# Shaping a nanobody against an OmpA-like domain

The target was an OmpA-like domain-containing protein from Alphaproteobacteria, possibly just one domain of it.

Target sequence: MSYMALFAAGSPQLIGDGQVKAAANAFLGKSCNGICRGEWPGQVFVMTHTDSVEASRNGMALSRMRAQSVKRMLVEMGVPEDRVVTLTFTDQKPLAKNAPAETNRRVEISFQVPRN

Starting nanobody: EVQLQASGGGLVQPGGSLRLSCAASGIVSRIYWTSWYRQAPGKQREVVATIMSSGSAGYQDSVEGRFTISRDMAKNTVYLQMNSLKPEDTAVYFCNAQLSSNYGVSYWGQGTQVTVSS

Co-folded model of the target and the binder:
Amino acid sequence: MSYMALFAAGSPQLIGDGQVKAAANAFLGKSCNGICRGEWPGQVFVMTHTDSVEASRNGMALSRMRAQSVKRMLVEMGVPEDRVVTLTFTDQKPLAKNAPAETNRRVEISFQVPRN
Amino acid sequence: EVQLQASGGGLVQPGGSLRLSCAASGIVSRIYWTSWYRQAPGKQREVVATIMSSGSAGYQDSVEGRFTISRDMAKNTVYLQMNSLKPEDTAVYFCNAQLSSNYGVSYWGQGTQVTVSS
């Protein structure tokens, strides 16, 4: 399961939070689209990125702020904090070669299979 | 379908360096990303670094600036260069290969012990 949301330029502010909320609901087992699995037993990865301009300035700090903002939203919705893992990227390699810079200002939220 | 072999662990003093290797074999062209995890005694396994098929690398805060994940595509090997090692880095290190950006199949390597002590 994978979710993606975009950030405003140079900011940890999400343009929209619907995918982050969808990820939290899916983790908690509150979304049941024909398959009800209950709360996800593993971790959720919060992977945040920057565009190339952001990366050349203060990109790691910005990416960290973005990751913490998304983590806070997940935790406020009831996802246990110790299940939310943040990974910060400064995208020197964009999502696609010709993709607009705004598509690289993003968070990707992915559920990880628990060990065992 | 994918086999991973982790190596390069050892005993090192604080401030020292080690390089871990994760050699992949099998259907390696389907790997979306490779991660290094670590597990200290009595703690849950945690991710420390990930390298995506695009070459983008991401890090957990506690290792950012000290660890570097990289890849040699000719050898199908992912490395973790660990510098400025601290006692809290002591753990068994595992590599993991993920075959899809959506929930999908992943493979684990055997662990390699890293011990940092004075």

The site centred on the target's β-strands, including Phe45, Met47, Val85 to Phe89 and Ser110 to Gln112, with loops and a helix alongside. Numbering is sequential along each chain, not an antibody scheme. Each round tried swaps on the running best, mainly in the nanobody's binding loops, CDR1 to CDR3. All structures and effects came from computation rather than experiment.

## The CDR2 and CDR3 loops

Round 1 combined G58F and Y59L in CDR2 with Q98S in CDR3, and computed binding went down. Neither this variant nor the starting design could be placed reliably on the target, so no contact explained the drop.

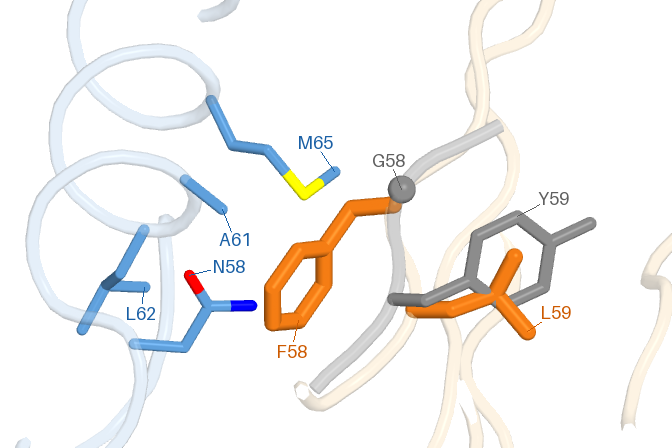
G58F and Y59L near target Asn58, Ala61, Leu62 and Met65, with the old binder overlaid on the new pose (old side chains gray, new orange, target blue). In every panel, a dashed line is a polar contact in that particular model; the description keeps to bonds found in a majority of the models.

Round 2 made Y103R in CDR3, and predicted affinity increased. The nanobody now had a defined position, although its new arginine made no lasting target contact, leaving the cause unclear. This became the running best.

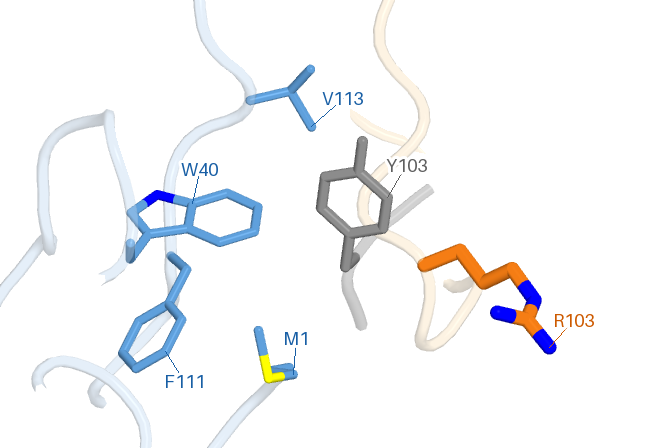
Y103R with target Met1, Trp40, Phe111 and Val113.

In round 3, the CDR3 swap N96S was predicted to be tolerated, with little change. Asparagine and the shorter serine both just grazed target Gln112. Binder Arg103 came to rest against target Trp40, while binder Asn102 lost a backbone hydrogen bond with target Met1, perhaps an even trade. The swap was not kept.

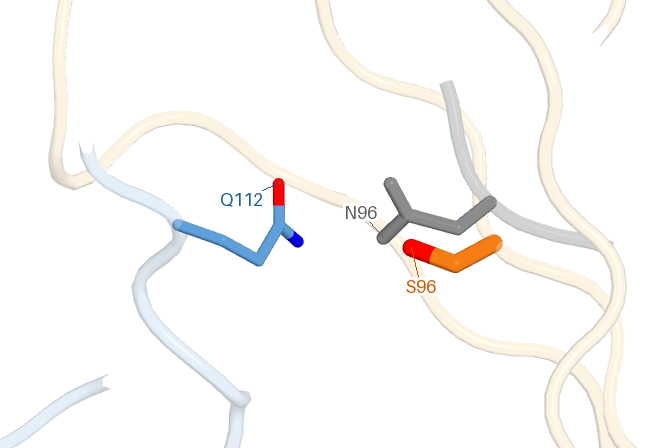
N96S beside target Gln112.

Round 4 changed all three loops with Y32I, Y59R and N96Y, and the variant was predicted to bind more weakly. Binder Tyr32 had hydrogen-bonded to target Glu108, and the backbone of binder Tyr59 to target Thr88. The variant had no dependable placement, and no single swap could be blamed.

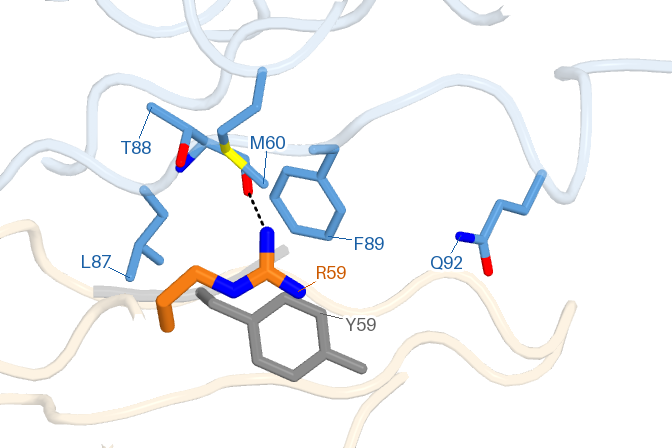
Y59R with target Met60, Leu87, Thr88 and Phe89.

With A57T in CDR2, round 5 sent computed binding sharply down. The alanine had sat lightly against target Thr88, Phe89 and Thr90, whereas threonine left the binding position uncertain. A side chain that branches so near the backbone may have crowded this stretch.

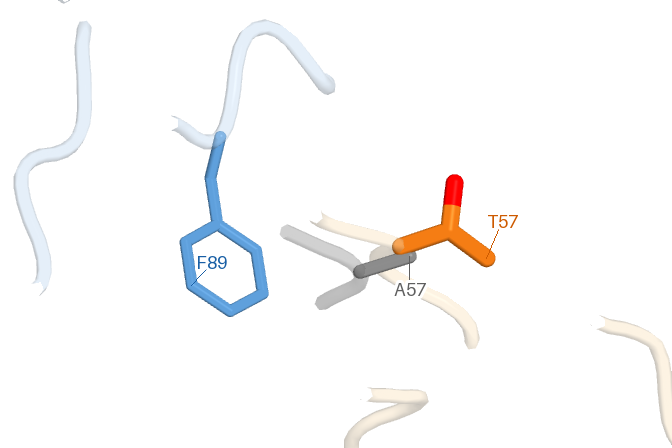
A57T beside target Phe89.

## Position 33 and the surrounding loops

Round 6 tried W33R in CDR1, and the nanobody was predicted to bind more tightly. Tryptophan had rested against target Met47 and Ser110. Arginine instead lay against target Phe45 and hydrogen-bonded to Ser110 and Gln112, so its hydrocarbon stem and polar tip probably suited this mixed surface better. The swap was carried forward, although binder Asn102 lost its backbone bond with target Met1.

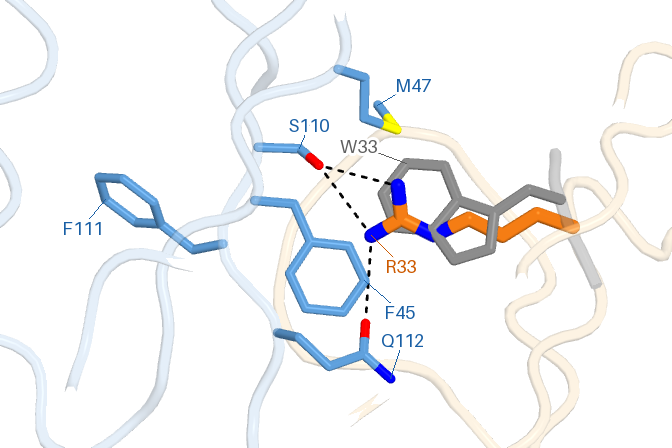
W33R with target Phe45, Met47, Ser110 and Gln112.

Round 7 joined R33K to G55Q and S56Y in CDR2, and predicted affinity decreased steeply. No reliable complex emerged. Lysine keeps arginine's charge but lacks its broad hydrogen-bonding head, and the other swaps added bulk where small residues had met target Lys93 and Phe89. Any of these might have mattered.

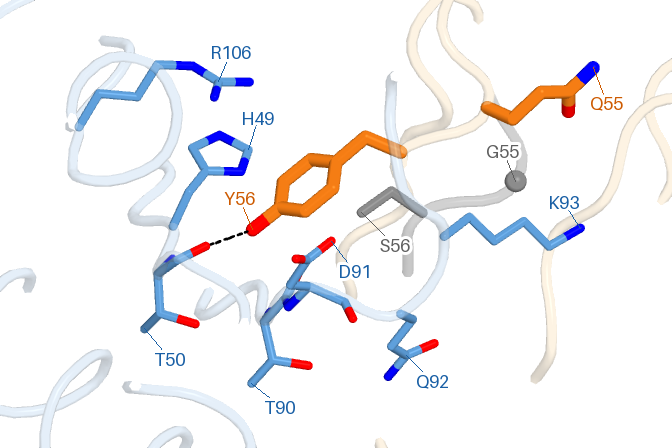
S56Y and G55Q near target Thr90, Asp91, Gln92 and Lys93.

The CDR3 pair Q98H and N102L, in round 8, was predicted to be very damaging. Binder Gln98 had only brushed target Gln112, as binder Asn102 had target Met1. Such faint contacts did not explain why the variant lost its settled position.

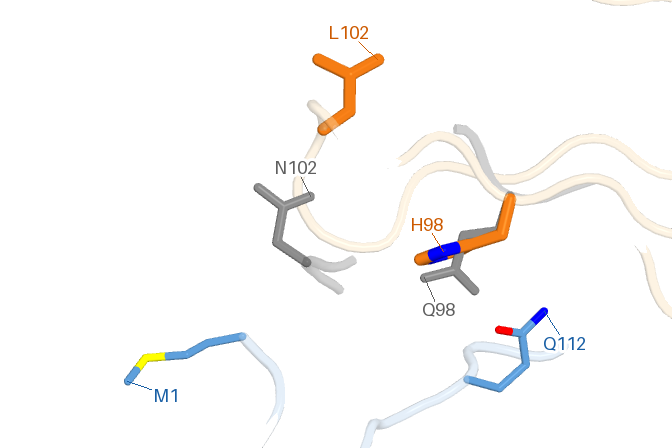
N102L and Q98H near target Met1 and Gln112, with the variant overlaid on the earlier pose.

Round 9 brought R33H, S101H and R103E, and computed binding fell a long way. The complex became uncertain. Histidine may have been too short to replace binder Arg33's hydrogen bonds, but the variant also reversed a charge at position 103, near target Met1, so the effects could not be separated.

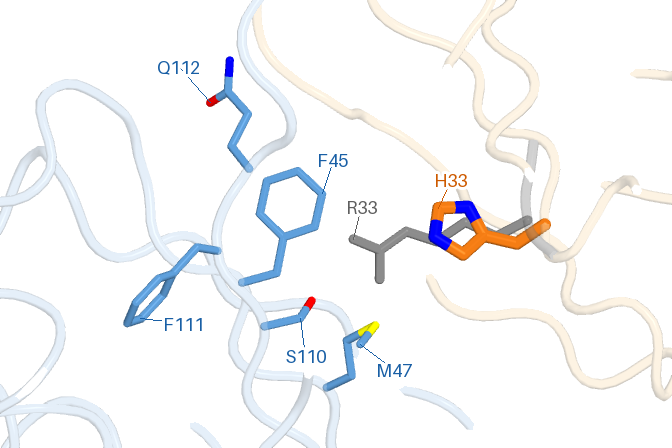
R33H with target Phe45, Met47, Ser110 and Gln112.

In round 10, S106W and Y107F gave a design predicted to bind far more weakly. At this end of CDR3, Ser106 had skimmed target Gln112 and Tyr107 had made no stable contact. Tryptophan's bulk was a plausible problem, though the modelled placement was too doubtful to tell.

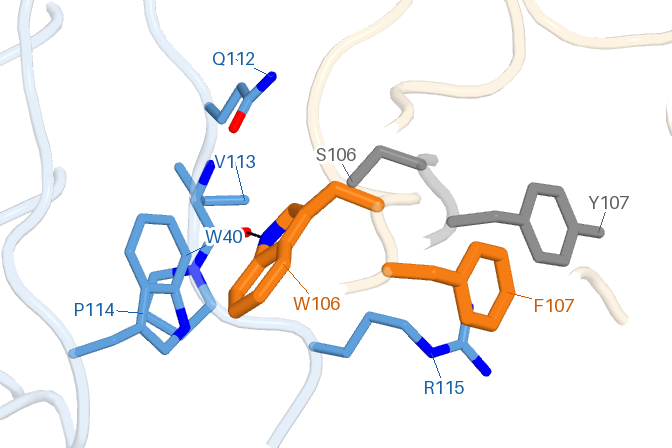
S106W and Y107F near target Trp40, Gln112, Val113 and Arg115.

## The Thr88 strand and the interface rim

Round 11 tested Y59F in CDR2, and computed binding stayed about level. Both residues hydrogen-bonded to target Thr88 through the backbone, which likely made the tyrosine hydroxyl dispensable. The running best was unchanged.

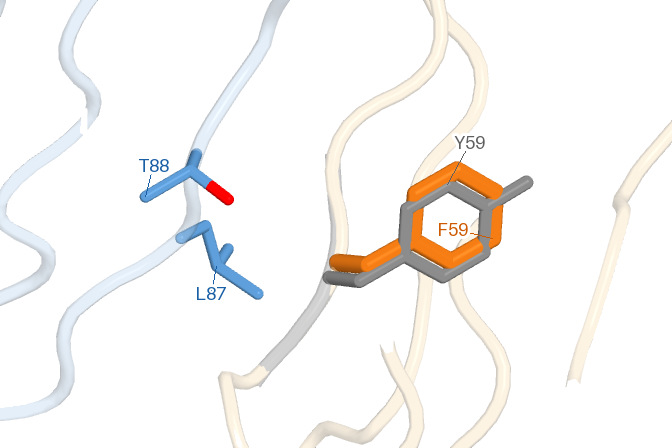
Y59F beside target Leu87 and Thr88.

Round 12 put S101E, N102S and G104I into CDR3, and predicted affinity decreased. Binder positions 101 and 102 gave up light contacts at the target's N-terminus, while the isoleucine only just reached target Val113. Framework Trp108 also came away from target Arg115, suggesting an effect beyond the swapped residues.

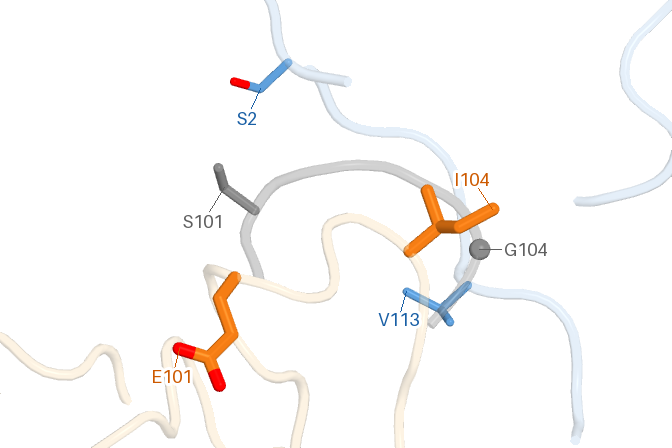
G104I and S101E with target Ser2 and Val113.

A57M and Y107Q, in round 13, were together predicted to be damaging. Methionine retained alanine's faint contacts with target Thr88 and Phe89 but not Thr90, and binder position 107 still had no regular partner. Alongside A57T, this hinted that position 57 suited a small residue, although Y107Q could have contributed.

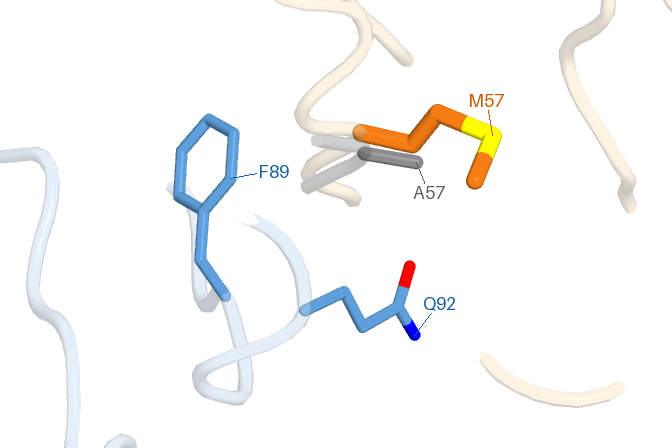
A57M near target Phe89 and Gln92.

Round 14 enlarged two CDR2 residues through S54Q and G55R, and computed binding went down. Both lost glancing contacts with target Lys93. The arginine grazed target Asp91 and binder Gln98 settled against target Val113, evidently without compensating. Extra bulk or positive charge may have been unwelcome near the lysine.

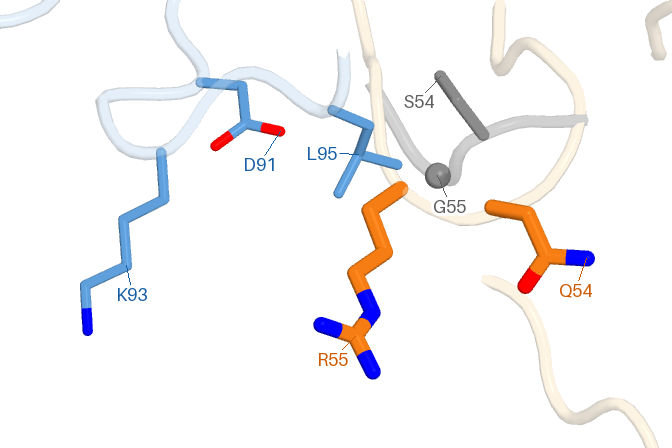
G55R and S54Q with target Asp91, Lys93 and Leu95.

Round 15 paired T50V with Y59F in CDR2, and the design was predicted to bind more tightly. Threonine had scarcely met target Leu87 and Phe89, whereas valine, with a methyl in place of the hydroxyl, nestled against both. Binder Met52 gained contact with target Met47, while framework Val47 lost contact with target Leu87. Since Y59F alone had been neutral and again preserved the backbone bonds, valine's hydrophobic fit was the likely cause. Both swaps were kept.

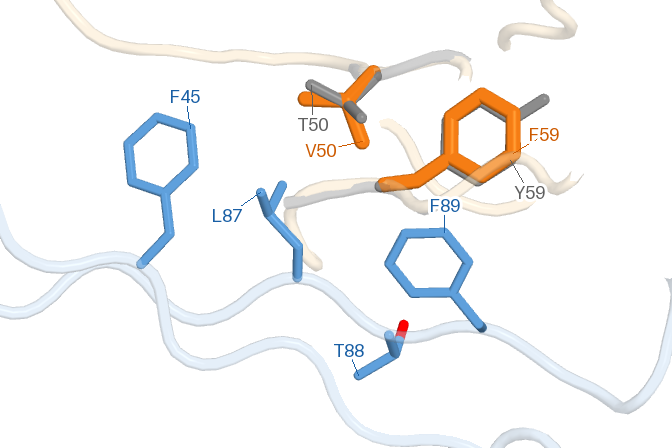
Y59F and T50V with target Phe45, Leu87, Thr88 and Phe89.

## Around target Ser110 and Gln112

In round 16, Y32F, S54D and S100R changed one residue per loop, and predicted affinity increased. The contacts offered no clear reason. Binder position 32 traded its hydrogen bond to target Glu108 for a light touch on Ser110, and framework Tyr37 lost its hold on target Gln112. Binder position 100 still lacked a steady contact. The aspartate remained marginally in touch with target Lys93, where opposite charges might have helped. All three swaps entered the running best.

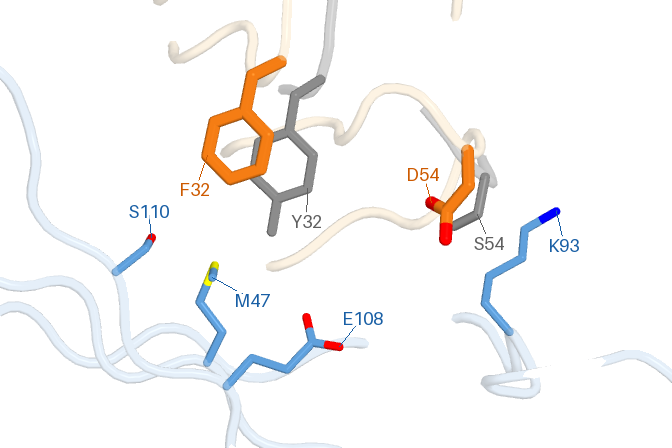
Y32F and S54D with target Met47, Lys93, Glu108 and Ser110.

Round 17 made Q98A and S101L in CDR3, and computed binding dropped sharply. By now binder Gln98 hydrogen-bonded to target Gln112 and to the backbone of Phe111 and Val113; alanine kept only a nonpolar contact with Val113. Binder Arg33 gained a bond to target Phe111's backbone, but it and binder Asn96 lost theirs to Gln112, as did binder Tyr37 to target Gln43. This frayed network probably mattered more than position 101's lost brush with target Met1, though neither swap was tested alone.

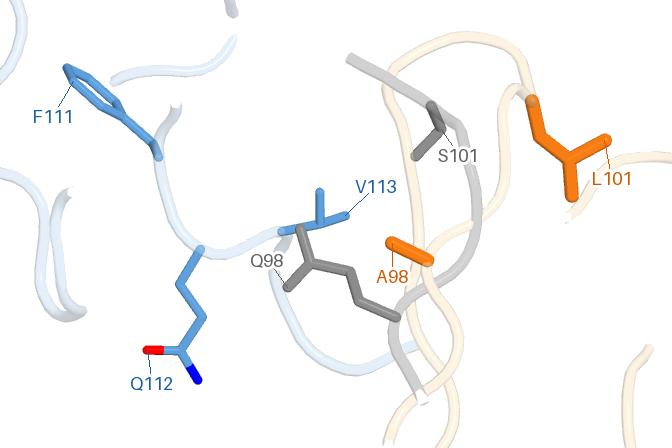
Q98A and S101L with target Phe111, Gln112 and Val113.

## The whole interface

The overall best was the round 16 design, carrying Y32F, W33R, T50V, S54D, Y59F, S100R and Y103R. It had a confidently modelled interface and was predicted to bind far more tightly than the start.

Final sequence: EVQLQASGGGLVQPGGSLRLSCAASGIVSRIFRTSWYRQAPGKQREVVAVIMSDGSAGFQDSVEGRFTISRDMAKNTVYLQMNSLKPEDTAVYFCNAQLRSNRGVSYWGQGTQVTVSS

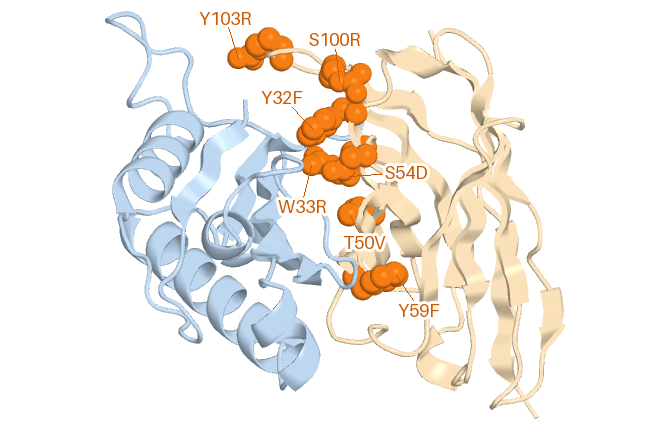
The final complex, with the target pale blue, the binder pale orange and side chains that differ from the start as orange spheres.

The predictions favored nonpolar side chains at binder Val47, Val50 and Met52, covering the target patch of Phe45, Met47, Leu87 and Phe89. Alongside, binder Ala57 and Phe59 paired backbone to backbone with target Thr90 and Thr88. Position 57 did best small, while 59 accepted tyrosine or phenylalanine. Framework Asp61 and Glu64, never varied, formed salt bridges with target Arg64.

Around target Gln112, the predictions favored long hydrogen-bonding side chains, namely binder Arg33 and Gln98. Combinations that replaced either fared much worse, and those adding bulk at binder positions 55 to 57 or 106 also lost ground, making these the changes to avoid.